Scientist: The target is a DUF1292 domain-containing protein from Bacteroidota.

Target sequence: MSTYADLAVGRYYLITENQGEELILVQPMMETSLAIFSILHDAGEEITYWRKKTDPIAEILEELSDEEALAYELMFDEDEADEDWEDD

Starting nanobody, numbered sequentially: EVQLVESGGGLVQAGESLRLSCAASGSTSSIFMIGWYRQPPGKQREGVAAILLGRYEVYAESVKGRFAISKANAKNTVYLQMNSLRPEDTAVYYCKVFSNSGAYWGQGTQVTVSS

Co-folded model of the target and the binder:
């Protein structure tokens, strides 16, 4: 059984929080002794939230490298999507 | 170094379907994401759909339920099935790959949806 305690601050995770839900990209930002503050990345939107370290996670699918997480974010961020491509 | 060849664009009527293809060649072993972007007339290029780590499909909200991205077995080819096309889907569609050696773009294929 996975919980939020299994996630490391500063890393990116693809998870399903509850069985049957769509996957989400979660980025833990801060922790206290009992809780984790995270950003959920959803198609260019960012939603912040708290969870207890004991709160369950149905599945941790992947821990992304920084490069992989950046590519995911660039996919839906208009400013990042135009990075280094052709210009007339 | 990765080369991309796109195909499948064209002119269709609203409500019809098209399938785009993107074939990757060259140093493909380190590719970790392949996706589709589009550039509507007079607008900035925007993300449409991608496959992350060869497994996880991601879609822009505007195309969920209508477009499907898939990977051909035993090939470095990615497809974008575009169903229920609308005039606002009109754009040049670009394939893009992300690899450990950098990001690479295709040349683009025009999709035009008439009402």
């Amino acid at each position: 059984m996975s919980t939020y305690a299994d996630l490391a601050v500063g890393r990116y995770y693809l998870i399903t929080e509850n069985q049957g839900e769509e996957l989400i990209l979660v980025q833990p930002m801060m922790e206290t002794s009992l809780a984790i503050f995270s950003i959920l990345h959803d198609a260019g939107e960012e939603i912040t939230y708290w969870r207890k370290k004991t709160d369950p996670i149905a599945e941790i699918l992947e821990e992304l490298s920084d490069e992989e997480a950046l590519a995911y974010e660039l996919m839906f961020d208009e400013d990042e999507a135009d990075e280094d491509w052709e210009d007339d | 170094e990765v080369q991309l060849v796109e195909s499948g664009g064209g002119l269709v009527q609203a409500g019809e379907s098209l399938r785009l293809s993107c074939a990757a060649s060259g140093s493909t072993s380190s590719i970790f994401m392949i996706g589709w972007y589009r550039q509507p007339p007079g607008k900035q290029r925007e993300g449409v759909a991608a496959i992350l780590l060869g497994r996880y499909e991601v879609y822009a909200e505007s195309v969920k339920g209508r477009f499907a991205i898939s990977k051909a077995n035993a090939k470095n080819t990615v497809y974008l099935q575009m169903n229920s096309l609308r005039p606002e889907d009109t754009a040049v569609y670009y394939c893009k790959v992300f690899s450990n050696s950098g990001a690479y773009w295709g040349q683009g294929t025009q999709v035009t949806v008439s009402s």

Colleague: The structures and binding effects here, however plausible, are only computed predictions.

Scientist: How does the nanobody substitution p.Phe32Leu, in CDR1, affect binding strength?

Colleague: Predicted strength decreases, so the starting sequence remains the working design. Phe32 rests against the target's helical Glu67, Glu68 and Ala71. With the smaller leucine, no reliable pose emerges to explain the loss.

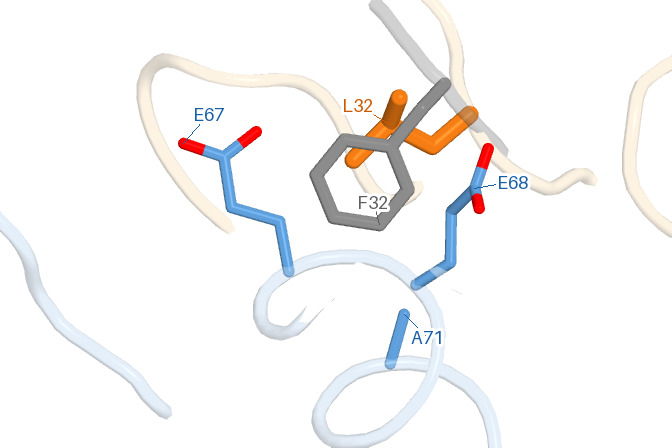
Position 32 with p.Phe32Leu (old side chain gray, new orange) beside target Glu67, Glu68 and Ala71 (blue). Here and below, any dashes link polar atoms that lie close in one sampled model; the discussion ignores those that don't recur across predictions.

Scientist: Does p.Val58Phe, in CDR2, bind less well than the working design?

Colleague: No, it is predicted to bind better, and we keep it. Valine touches target Tyr72 and Phe76. Phenylalanine retains both and reaches the target's strand residues Leu14 and Leu25, probably filling a hydrophobic space between helix and strands.

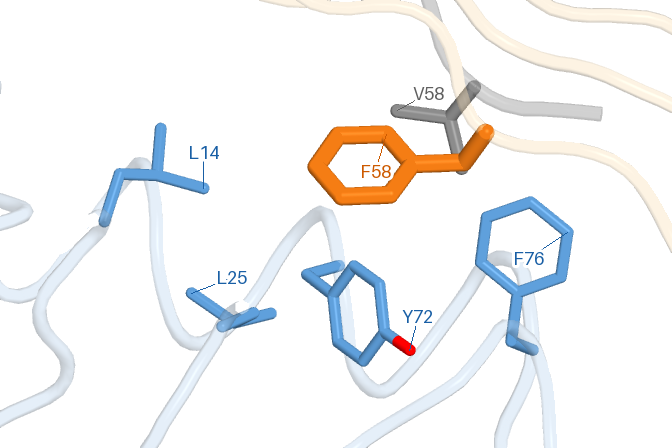
p.Val58Phe with target Leu14, Leu25, Tyr72 and Phe76.

Scientist: With Phe58 in place, would p.Phe32Leu tighten or loosen the grip?

Colleague: Loosen it greatly, in the prediction. Again the ring lying on the target helix is gone and no dependable pose appears. Phe32 stays.

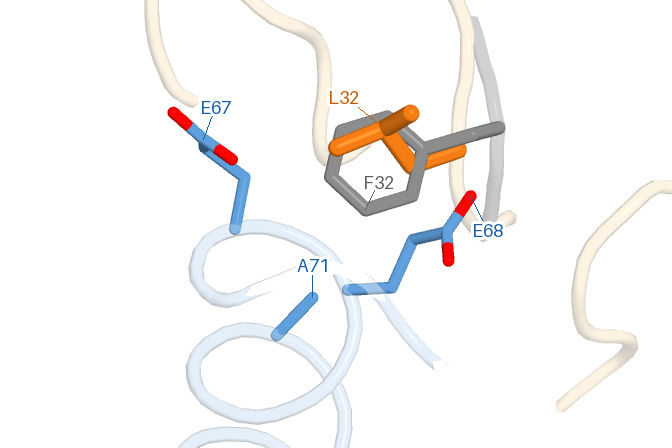
p.Phe32Leu with target Glu67, Glu68 and Ala71.

Scientist: Does p.Tyr59Ser, in CDR2, raise, lower or preserve binding?

Colleague: It roughly preserves predicted binding and isn't adopted. Tyrosine only grazes target Asp42 and Ala43, and serine grazes Ala43 and Phe76, so the ring seems to contribute little.

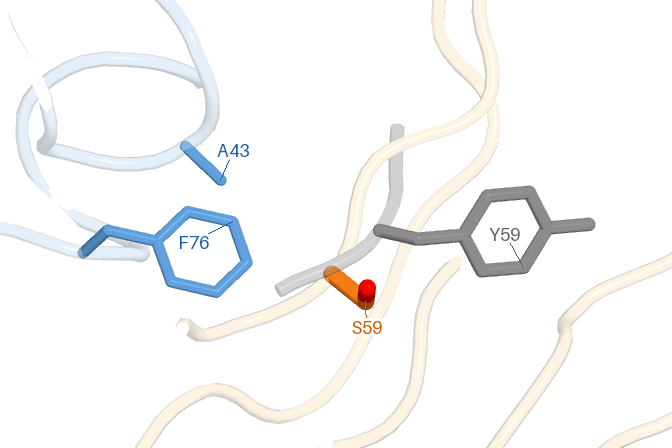
p.Tyr59Ser with target Ala43 and Phe76.

Scientist: Would p.Tyr59Asp be a gain or a loss?

Colleague: A predicted loss, so Tyr59 stays. Aspartate just brushes target Ala43, while the binder's Tyr56 loses its hydrogen bond and packing with target Glu62. Unlike neutral serine, a negative charge may be unwelcome near target Asp42.

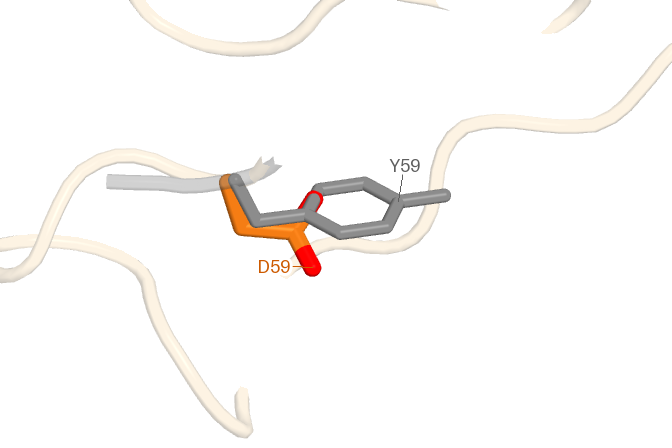
p.Tyr59Asp, with no target residue close enough to draw.

Scientist: Does combining p.Phe32Leu with p.Phe98Pro and p.Asn100Arg, both in CDR3, reduce affinity?

Colleague: No, predicted affinity increases, and all three enter the working design. Leu32 keeps phenylalanine's partners. Pro98 retains target Ala71 and Leu74 and adds Met75. Where Asn100 hardly reached target Glu67, the long, positive arginine forms a salt bridge with it and lies against Leu70. That chemistry suits an acidic helix, but no single substitution can take the credit.

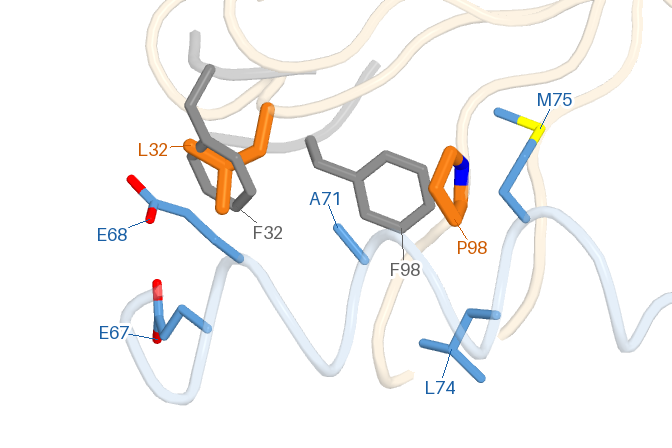
p.Phe32Leu and p.Phe98Pro with target Glu67, Glu68, Ala71, Leu74 and Met75.

Scientist: What is the impact of p.Leu32Phe, p.Met33Gln and p.Ile34Met together in CDR1?

Colleague: Predicted strength falls sharply, so we discard them. The pose shifts, and Phe32 holds target Glu67 and Glu68 but loses Ala71. Met33 covered target Ala71, Tyr72, Met75 and Phe76; glutamine hydrogen-bonds to Ala71's backbone but gives up both aromatics. Position 34 loses its faint touch on target Met75. A polar amide may suit this greasy patch poorly, though the effects aren't separable.

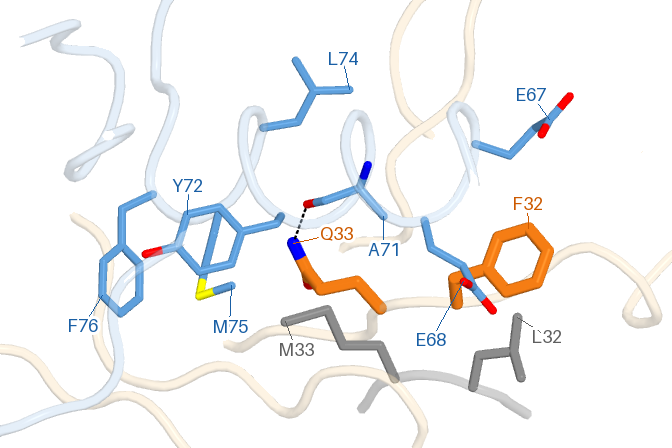
p.Met33Gln and p.Leu32Phe with target Glu67, Glu68, Ala71, Tyr72 and Leu74 through Phe76.

Scientist: Does a variant with p.Gly35Asp, p.Tyr56Leu and p.Lys96Asp, one in each CDR, bind less well?

Colleague: Yes, far less well by prediction, with no credible pose, so it is dropped. In the working design, Gly35 skims target Met75, Tyr56 contacts target Leu14, Leu23 and Glu62, and Lys96 hydrogen-bonds to the backbone of target Leu74 and Met75. Aspartate cannot donate those bonds, and added negative charge plausibly repels this acidic target, but the blame can't be divided.

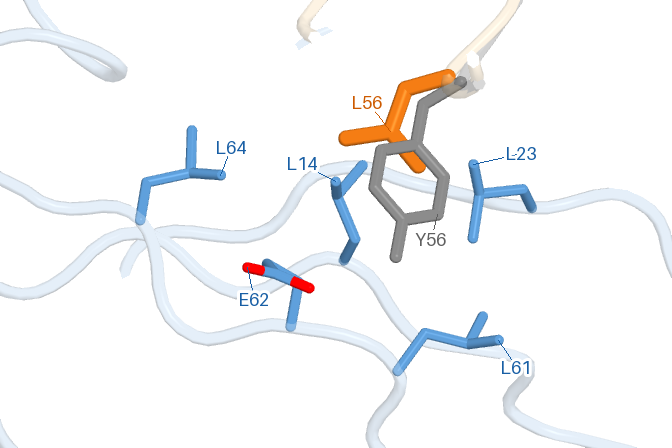
p.Tyr56Leu, laid onto the earlier pose, with target Leu14, Leu23, Leu61, Glu62 and Leu64.

Scientist: Would p.Phe58His tighten or loosen the grip?

Colleague: Loosen it considerably, the prediction says, so Phe58 stays. Histidine keeps target Phe76 but loses Leu14, Leu25 and Tyr72. Taken with valine's result, this suggests the site needs both bulk and hydrophobicity, which a smaller, polar ring can't supply.

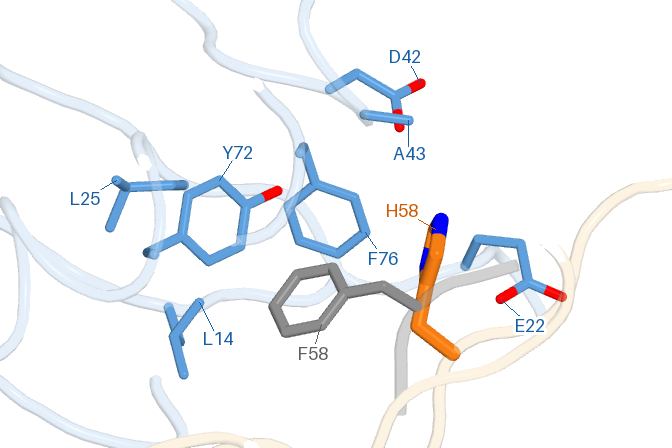
p.Phe58His amid target residues including Leu14, Leu25, Tyr72 and Phe76.

Scientist: Does p.Gly35Tyr raise, lower or preserve binding?

Colleague: It lowers predicted binding steeply and is set aside. No trustworthy pose forms. Glycine has no side chain and sits just within reach of target Met75, so there may be no room for tyrosine, or for the earlier aspartate.

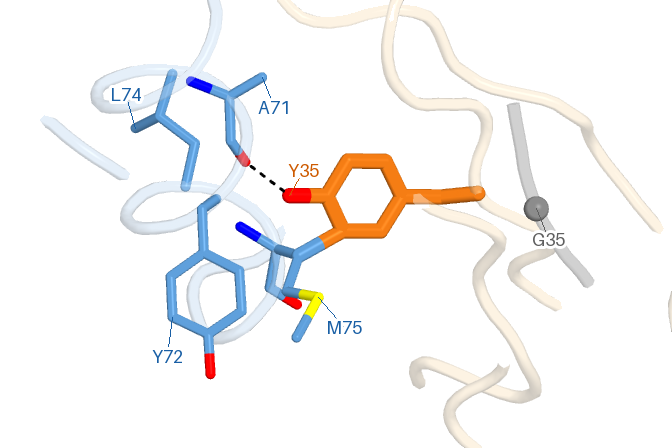
p.Gly35Tyr with target Ala71, Tyr72, Leu74 and Met75.

Scientist: Is p.Tyr56Val a gain or a loss?

Colleague: A large predicted loss, so we keep tyrosine. Valine still touches target Glu62, but the hydrogen bond to it disappears, as does packing on Leu14 and Leu23, and the pose shifts. Tyrosine probably fits because it offers a broad ring for the leucines and a hydroxyl for the acid.

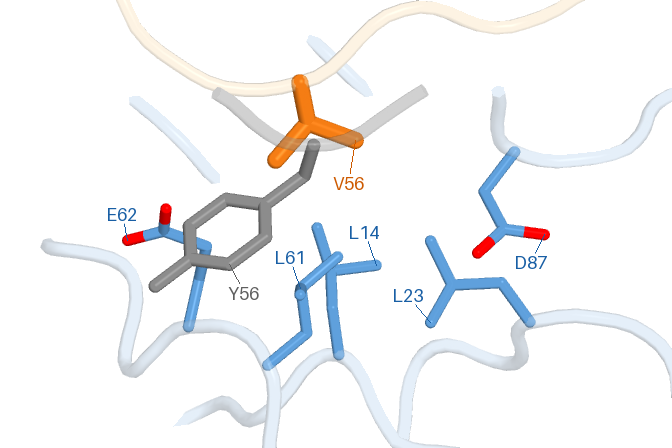
p.Tyr56Val near target residues including Leu14, Leu23, Leu61 and Glu62.

Scientist: Does p.Met33Val reduce affinity?

Colleague: Yes, predicted affinity decreases, and Met33 stays. Valine holds target Ala71 and Met75 but, like glutamine, misses Tyr72 and Phe76. The position appears to need length as well as nonpolar character.

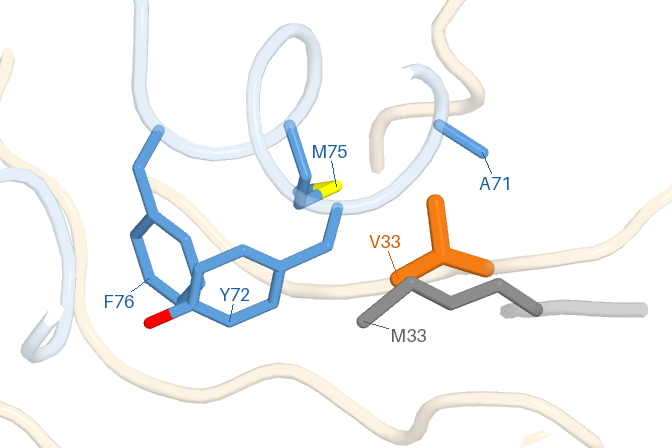
p.Met33Val with target Ala71, Tyr72, Met75 and Phe76.

Scientist: What do p.Tyr56Arg, p.Tyr59Pro and CDR3's p.Ser99Ala do to binding strength?

Colleague: Predicted strength decreases, and none is kept. The pose shifts, with Arg56 leaning on target Leu61 instead of Leu14, Leu23 and Glu62. Pro59 has no stable contact, and Ala99, like serine, only brushes target Leu74. The binder's Arg55 gains a salt bridge to target Glu68, apparently without compensating. Losing Tyr56 is a plausible cause, though this step doesn't isolate it.

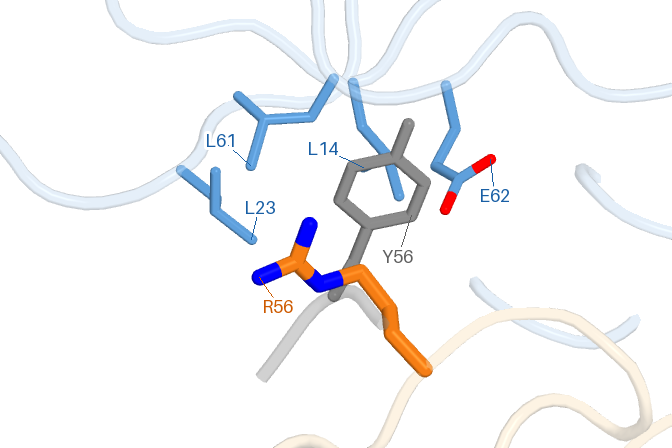
p.Tyr56Arg with target Leu14, Leu23, Leu61 and Glu62.

Scientist: Does p.Leu53His, in CDR2, bind less well?

Colleague: No, about as well in the prediction, and Leu53 stays. Both side chains rest on target Glu68, and histidine adds a hydrogen bond to it. That bond may merely replace ones to water.

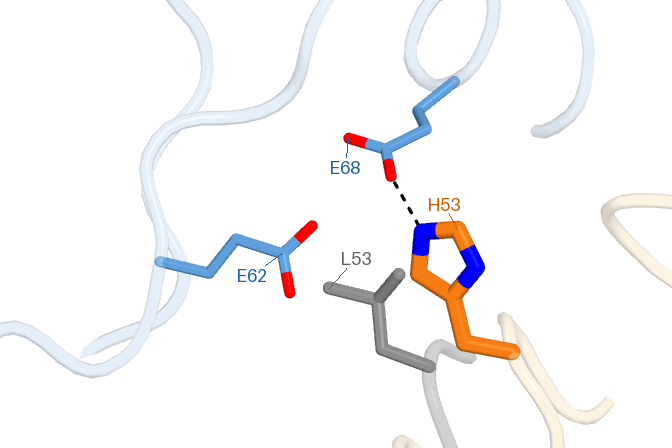
p.Leu53His with target Glu62 and Glu68.

Scientist: On the present working design, would p.Tyr59Ser tighten or loosen the grip?

Colleague: It is predicted to tighten it, and we carry it forward. Serine, like tyrosine, only skirts target Asp42 and Ala43, while the binder's framework Tyr37 regains packing on target Met75. The contacts don't really explain the gain, since that packing also returns in variants that fare no better.

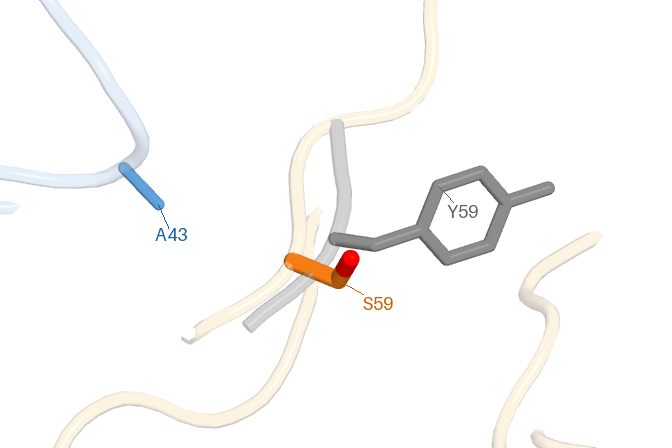
p.Tyr59Ser with target Ala43.

Scientist: Do CDR2's p.Ala50Asn and CDR3's p.Pro98Leu and p.Ser99Ile together raise, lower or preserve binding?

Colleague: They lower predicted binding greatly and are rejected. The nanobody docks differently. Ala50 sat on target Met75 and Phe76, whereas Asn50 scarcely reaches Glu68. Position 98 leaves target Ala71, Leu74 and Met75 for Leu23 and Leu61, and position 99 grazes Leu23 instead of Leu74. Larger side chains may not fit against the helix, but which matters most is unclear.

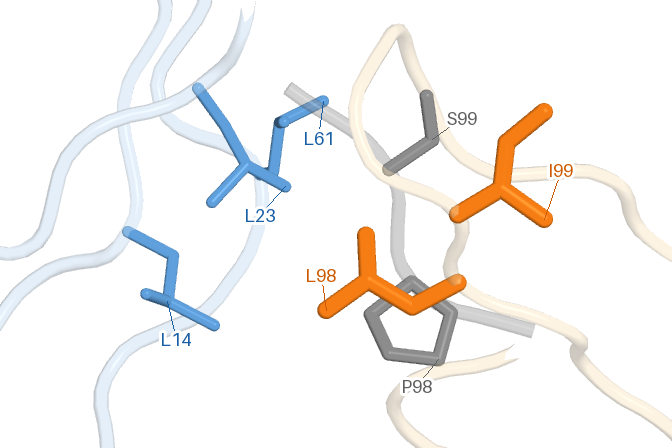
p.Pro98Leu and p.Ser99Ile, with the old binder laid onto the new pose, near target Leu14, Leu23 and Leu61.

Scientist: Which design comes out best overall?

Colleague: The one carrying p.Phe32Leu, p.Val58Phe, p.Tyr59Ser, p.Phe98Pro and p.Asn100Arg. It is predicted to bind far better than the start, with a confidently modelled interface.

Final sequence: EVQLVESGGGLVQAGESLRLSCAASGSTSSILMIGWYRQPPGKQREGVAAILLGRYEFSAESVKGRFAISKANAKNTVYLQMNSLRPEDTAVYYCKVPSRSGAYWGQGTQVTVSS

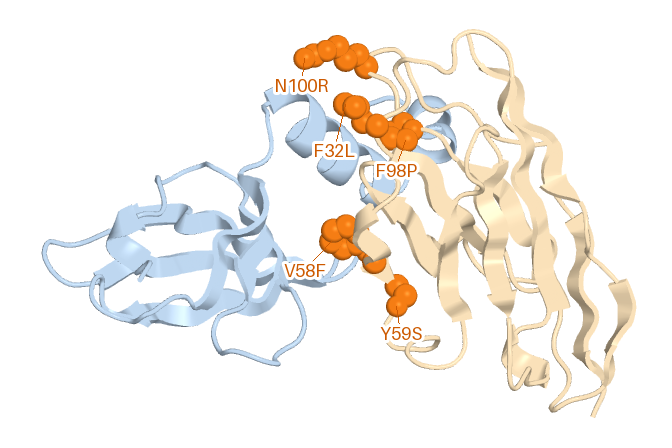
The final complex, target pale blue and binder pale orange, with side chains that differ from the start as orange spheres.

Scientist: What does this target want from a binder?

Colleague: The predictions favor hydrophobic coverage of its Ala71, Tyr72, Leu74, Met75 and Phe76, and of its nearby leucines. On the binder, that means a long nonpolar Met33, a large hydrophobic Phe58, and Tyr56 to combine packing with a hydrogen bond to target Glu62. Small Gly35 and Ala50 and compact Pro98 line the helix, and Lys96 bonds to its backbone. The binder's positive Arg55, Lys64 and Arg100 pair with target Glu62, Asp42 and Glu67, respectively.

The predictions disfavor shortened or more polar side chains at 33 and 58, replacing Tyr56, bulk at 35, and added negative charge. Context matters too: Leu32 helps or is tolerated only alongside the CDR3 substitutions, and Ser59 improves predicted binding only in that later design.